# Variants of an antibody Fv against ribosomal protein bL21

The target was the bacterial large ribosomal subunit protein bL21.

Target sequence: MYAIIETGGKQIKVTEGQEIYVEKIAAEANDSVTFDKVLFVGGDDVKVGAPYVDGASVTAKVEKQGRQKKITVIKFKPKKNYHRKQGHRQPYTKLVVEKINA

Starting Fv, numbered sequentially along each chain: VH: QVQLVQSGAEVKKPGASVKVSCKASGYTFGYALIHWVRQAPGQGLEWMGYIVPLVDYTNYHQNFKDRVTMTRDTSISTAYMELSRLRSDDTAVYYCARGLGKRQFMFIMDPWGQGTTVTVSS VL: DIVMSQSPSSLSASVGDRVTITCKSSQSLFRSSKGINLLAWYQQKPGKSPKLLIYWASTLQSGVPDRFSGSGSGTDFTLTISSLQPEDFATYYCQQALKGITFGQGTKLEIK

The two are predicted to dock like this:
Amino acid sequence: MYAIIETGGKQIKVTEGQEIYVEKIAAEANDSVTFDKVLFVGGDDVKVGAPYVDGASVTAKVEKQGRQKKITVIKFKPKKNYHRKQGHRQPYTKLVVEKINA
Amino acid sequence: QVQLVQSGAEVKKPGASVKVSCKASGYTFGYALIHWVRQAPGQGLEWMGYIVPLVDYTNYHQNFKDRVTMTRDTSISTAYMELSRLRSDDTAVYYCARGLGKRQFMFIMDPWGQGTTVTVSS
Amino acid sequence: DIVMSQSPSSLSASVGDRVTITCKSSQSLFRSSKGINLLAWYQQKPGKSPKLLIYWASTLQSGVPDRFSGSGSGTDFTLTISSLQPEDFATYYCQQALKGITFGQGTKLEIK
């Protein structure tokens, strides 16, 4: 059984026991977090959201707060003088998925 | 009214591919499944699989798993079914059908598209 | 796959007759968690797409005449037309939705 959740404007496929990285959530290590924006539950008993599956949730335990490694991205568009330097470390929360409640 | 309108009839040679479109109207396209079902001449209905447009999830019947690709374009409320490496026994009418949009209705097919005849011949 | 067997394969009948079509599945279609049987009935007229008649074995789809009824549970299901009308001459299919989707082979209902 797996779920697709919406968090931080992104869709993330999760299974029980999986380590996942999401947009930073205000929480401390060992806190429990509940995701109630479940778009889809897959496996033996498929459930499709409209947009969310009623009564479904995913619980996860916070392992740590962190930041992604620095990434430099340069975009160039031929007919526009566009130059952008991105030296940024995106904050994230590392979670372990405890239970998919479907 | 909820309506599914399919692309027109196609004639293909063996070994080619066909891509059938299914345009939905009258409901929120992402909140239901689109099933694909085919019917060979004089034969019964054969389920091929479904797509969940909201999350681009597909589930294919084992018999088609290596030759079928189901996609969608949510901006134009359209689902697609592509069948590759066509054989003469793929000659059939291909239907799309909506899975009814609530949890316990997902596998109940209503409405159906008008069908797309695909003829595979040398 | 769950095998769906319809009986009879074809049937001739007159307007006004009571018609019964059976469908048997190789496995129980009863979903205990929902209290429903995952079986549907469809009607298909020549040159037309299928039309949903009945879902959950016995629930009549909106707009379908009440001369159509469905019954049965588990592995044995029946579609009944209480008084056959001229527009009812068609092929009828049952469908399971417990594990993937499988249709019965169809029952062709012809005018006598």

All structures and outcomes below were predicted by a model rather than measured, and real binding may differ.

## Heavy V55A/F107R

The heavy V55A/F107R mutant was expected to bind less well than its parent, the starting Fv. Heavy V55 had rested against target I4, L39 and F40, whereas heavy F107 had no consistent partner. The mutant could not be placed reliably on the target. Lost hydrophobic contact or the added charge may have been responsible.

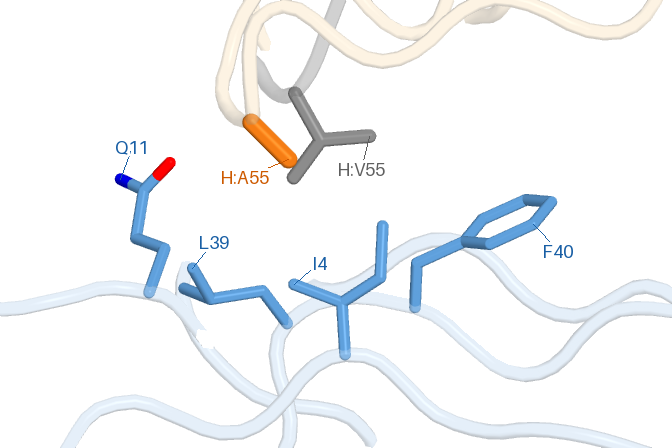
Heavy V55A is shown with target I4, Q11, L39 and F40, with the old side chain in gray, the new one in orange and target residues in blue. The close-ups each come from a single predicted structure, whose polar contacts are dashed; the discussion ignores those that don't recur across predictions.

## Heavy Y31K

Heavy Y31K made binding less likely, by the model, and was dropped. The tyrosine had lain against target A50 and P51, and with lysine no dependable complex was predicted. Aromatic rings stack well on proline, an arrangement that a flexible, charged chain probably could not reproduce.

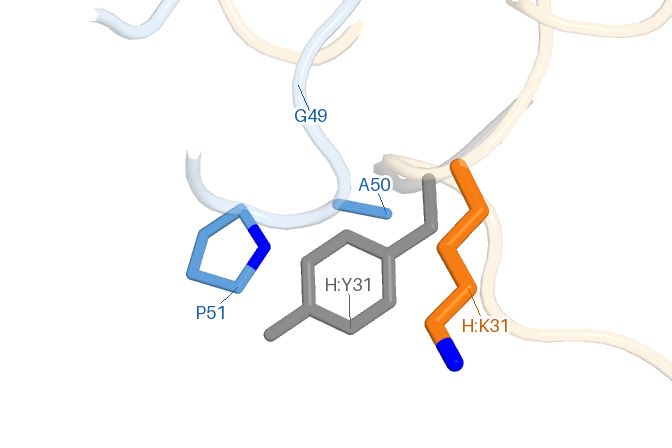
Heavy Y31K is shown with target G49, A50 and P51.

## Heavy R103K

Heavy R103K left predicted binding about the same, so the parent was retained. The arginine had only grazed target K47 and D54, and the lysine made no persistent contact. A swap that preserved charge at the rim of the interface presumably had little to disturb.

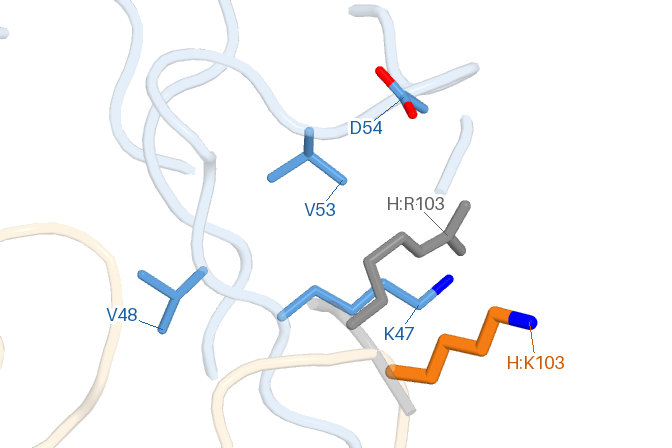
Heavy R103K is shown with target K47, V48, V53 and D54.

## Heavy V55N/light R31K

Combining heavy V55N with light R31K was expected to hurt, and neither was kept. In the parent, the valine met target I4, L39 and F40, and the arginine formed a salt bridge with target D45. The mutant's binding mode was uncertain. A polar amide may have suited the hydrophobic patch poorly, or lysine may have paired less well with the aspartate.

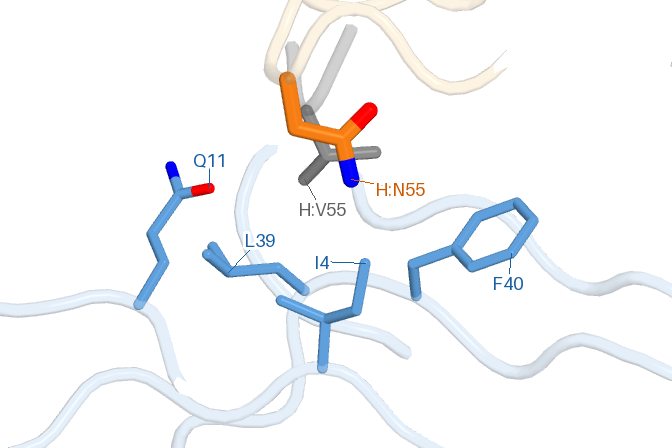
Heavy V55N, laid onto the parent's pose, is shown with target I4, Q11, L39 and F40.

## Heavy L54P

By the model, the heavy L54P mutant was less likely to bind, and it was set aside. The leucine had contacted target L39 and P51, but the mutant found no convincing position on the target. Proline has a shorter reach and restricts the backbone, so it may have both removed contact and distorted CDR-H2.

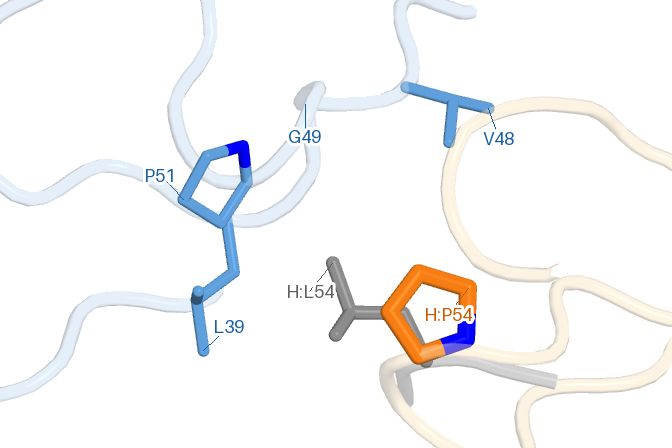
Heavy L54P is shown with target L39, V48, G49 and P51.

## Heavy Y50Q/L54W

Heavy Y50Q/L54W lowered the predicted chance of binding, leaving the parent in place. Heavy Y50 had brushed target V46, while heavy L54 sat against target L39 and P51. No trustworthy complex emerged for the mutant. Tryptophan may have been too bulky, although its effect could not be separated from the loss of the tyrosine.

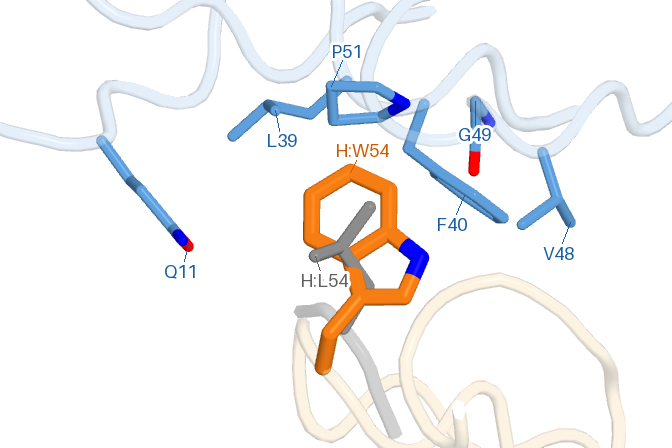
Heavy L54W, laid onto the parent's pose, is shown with target Q11, L39, F40, V48, G49 and P51.

## Heavy L33W/G101D

The heavy L33W/G101D pair was expected to hurt and was not carried forward. Heavy L33 had leaned on target V48, and heavy G101 had no regular contact. The model could not settle the mutant's placement. Crowding by the large indole was one plausible cause, and a charged, less flexible CDR-H3 was another.

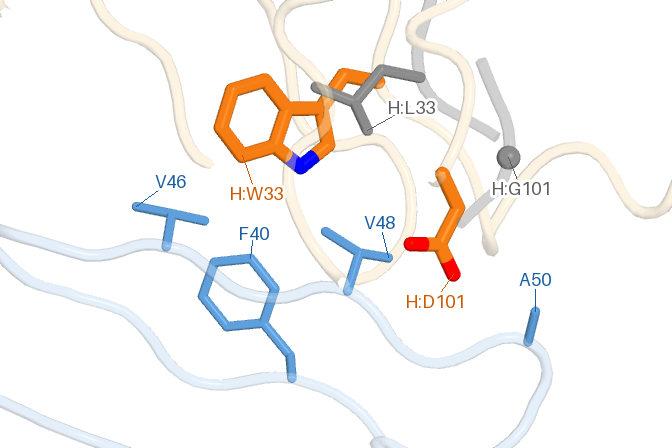
Heavy L33W/G101D is shown with target F40, V46, V48 and A50.

## Heavy A32S

Heavy A32S was expected to help, and this mutant became the parent. The alanine had made no lasting contact, and the serine only skimmed target V48. New packing appeared elsewhere, between heavy L54 and target V48 and between heavy F107 and target V46. The benefit therefore seemed indirect, perhaps arising from a small adjustment of CDR-H1 and its neighboring loops.

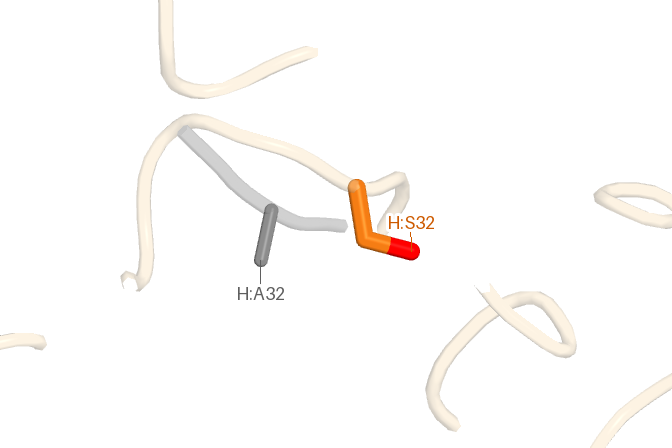
Heavy A32S is shown alone, with no target residue close enough to be drawn.

## Light R31T

With light R31T, modelled binding became less likely, so the arginine stayed. Its salt bridge with target D45 disappeared, and threonine formed no stable contact in its place. A short, neutral side chain apparently lacked the reach and charge to engage this acidic target loop.

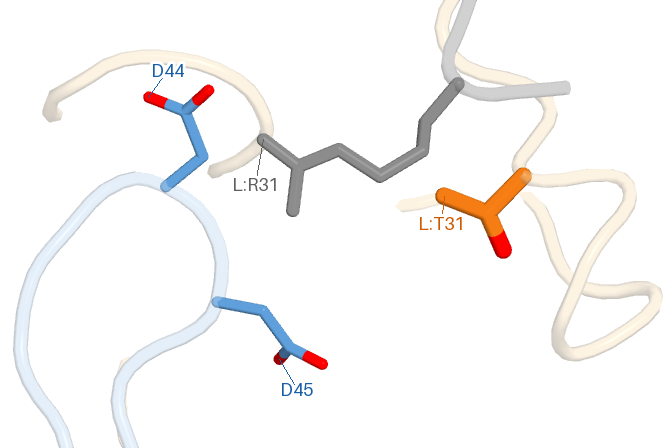
Light R31T is shown with target D44 and D45.

## Heavy G101D/Q104S

The heavy G101D/Q104S mutant was more likely to bind, by the model, and replaced the parent. Heavy Q104 had made only glancing contact with target D45 and V46, whereas the serine settled against target K47. Heavy position 101 had no consistent partner before or after. The smaller serine may have fitted better, or the aspartate may have altered the loop's shape or charge, but neither swap was tested alone.

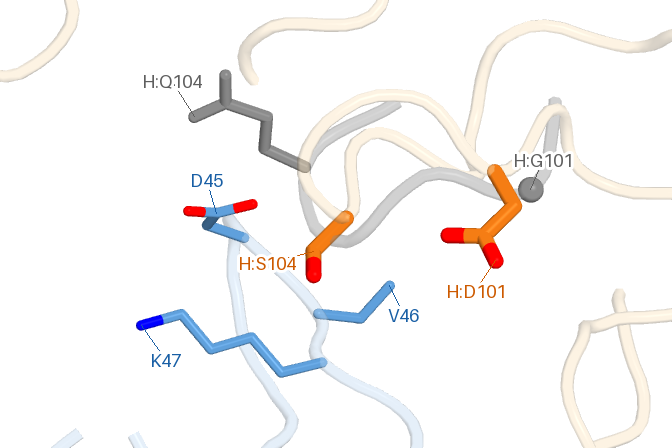
Heavy G101D/Q104S is shown with target D45, V46 and K47.

## Heavy V55A

On its own, heavy V55A was expected to hurt severely, and it was discarded. In this parent the valine contacted target I4, Q11 and L39, of which alanine retained only I4. Heavy V52 also lost target V48, and heavy L54 lost target V48 and G49. These wider losses suggested that the branched valine helped seat much of CDR-H2.

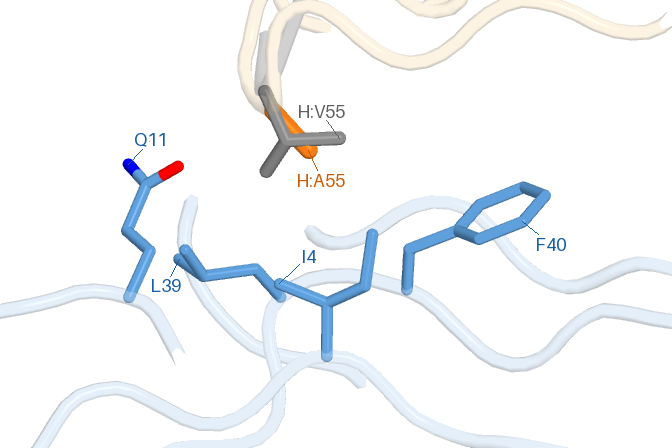
Heavy V55A is shown with target I4, Q11, L39 and F40.

## Heavy M106N

The model made the heavy M106N mutant less likely to bind, and the parent stood. Methionine had pressed against target V48, but asparagine scarcely reached target V46 and V48. Heavy L54 lost its hold on target V48 as well. A shorter, polar side chain was probably a poor match for these valines.

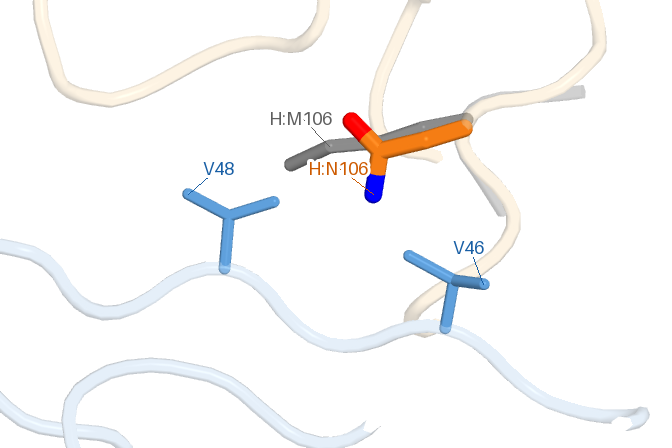
Heavy M106N is shown with target V46 and V48.

## Heavy S104Y/M106N

Together, heavy S104Y/M106N were expected to hurt and were not adopted. Tyrosine lay against target K47, as serine had. Asparagine again traded the methionine's packing on target V48 for faint contact with target V46 and V48, and heavy L54 again parted from target V48. Since heavy M106N was unfavorable alone, it probably explained the decline, which the tyrosine did not reverse.

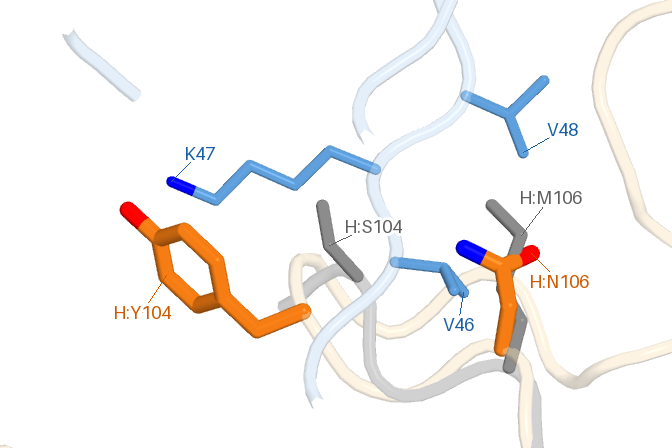
Heavy S104Y/M106N is shown with target V46, K47 and V48.

## Heavy F107Y

Heavy F107Y reduced the modelled likelihood of binding, so phenylalanine was retained. Both rings contacted target V46, and tyrosine added a hydrogen bond to the backbone of target G43. The contacts thus did not explain the result, although stripping water from a hydroxyl can cost more than a new hydrogen bond returns.

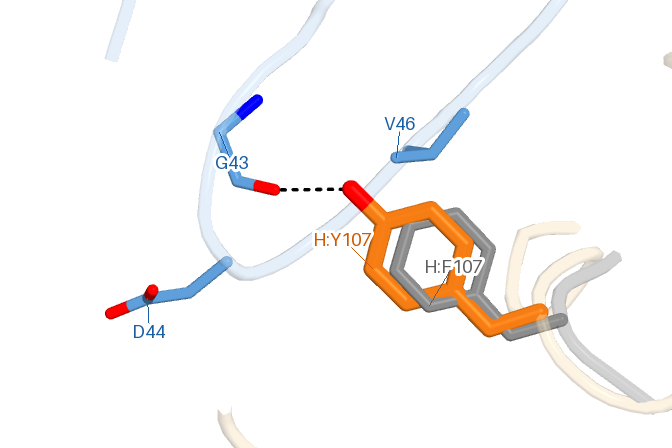
Heavy F107Y is shown with target G43, D44 and V46.

## Heavy Y57D

Heavy Y57D was expected to help and was carried forward. The tyrosine had hydrogen-bonded to target Y2 and lain against target Y2, I4, K13 and F40. Aspartate kept the hydrogen bond and the packing with target Y2 and I4, and formed a salt bridge with target K13. It gave up target F40, which heavy V55 now contacted. Charge pairing with the lysine plausibly outweighed the loss of the ring.

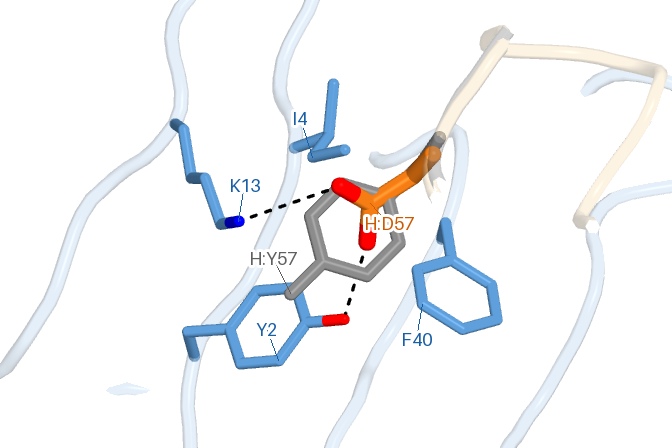
Heavy Y57D is shown with target Y2, I4, K13 and F40.

## Heavy A32S/Y57D/G101D/Q104S

The best design overall carried heavy A32S/Y57D/G101D/Q104S and an unchanged light chain. By the model, it was far more likely to bind than the starting Fv, and its interface was predicted with confidence.

Final Fv: VH: QVQLVQSGAEVKKPGASVKVSCKASGYTFGYSLIHWVRQAPGQGLEWMGYIVPLVDDTNYHQNFKDRVTMTRDTSISTAYMELSRLRSDDTAVYYCARGLDKRSFMFIMDPWGQGTTVTVSS VL: DIVMSQSPSSLSASVGDRVTITCKSSQSLFRSSKGINLLAWYQQKPGKSPKLLIYWASTLQSGVPDRFSGSGSGTDFTLTISSLQPEDFATYYCQQALKGITFGQGTKLEIK

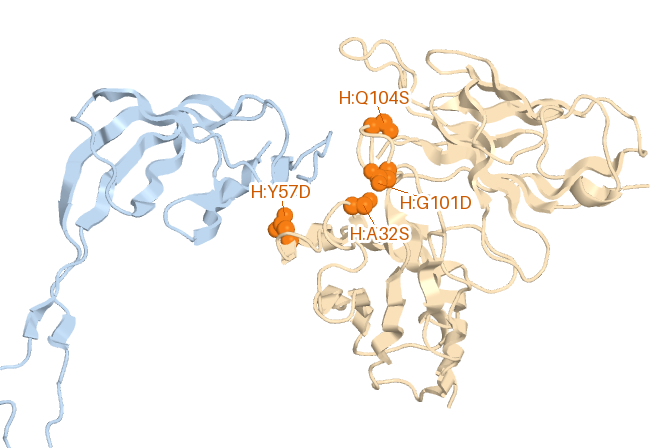
The whole final complex is shown with the target in pale blue, the binder in pale orange and side chains that differ from the start as orange spheres.

## What the predictions favored

The predictions favored a hydrophobic center on the binder. Heavy V52, L54 and V55 together covered the patch around target I4, L39, F40 and V48, with heavy L33 and M106 also meeting target V48. Aromatic rings completed this surface, heavy Y31 against target A50 and P51 and heavy F107 against target V46.

At the edges, complementary charges were preferred: aspartate at heavy 57 for target K13, and arginine at light 31 for target D45. Serine at heavy 32 and the heavy D101/S104 pair were also favored despite little direct contact. Light K34 remained near the like charge of target K47, a possible liability that went untested.

The predictions argued most strongly against shrinking heavy V55. They also disfavored lysine at heavy 31, proline at heavy 54, asparagine at heavy 106, a hydroxyl on heavy F107 and loss of the light R31 salt bridge. Tryptophan at heavy 33 or 54 was suspect, although each was tested only alongside another swap.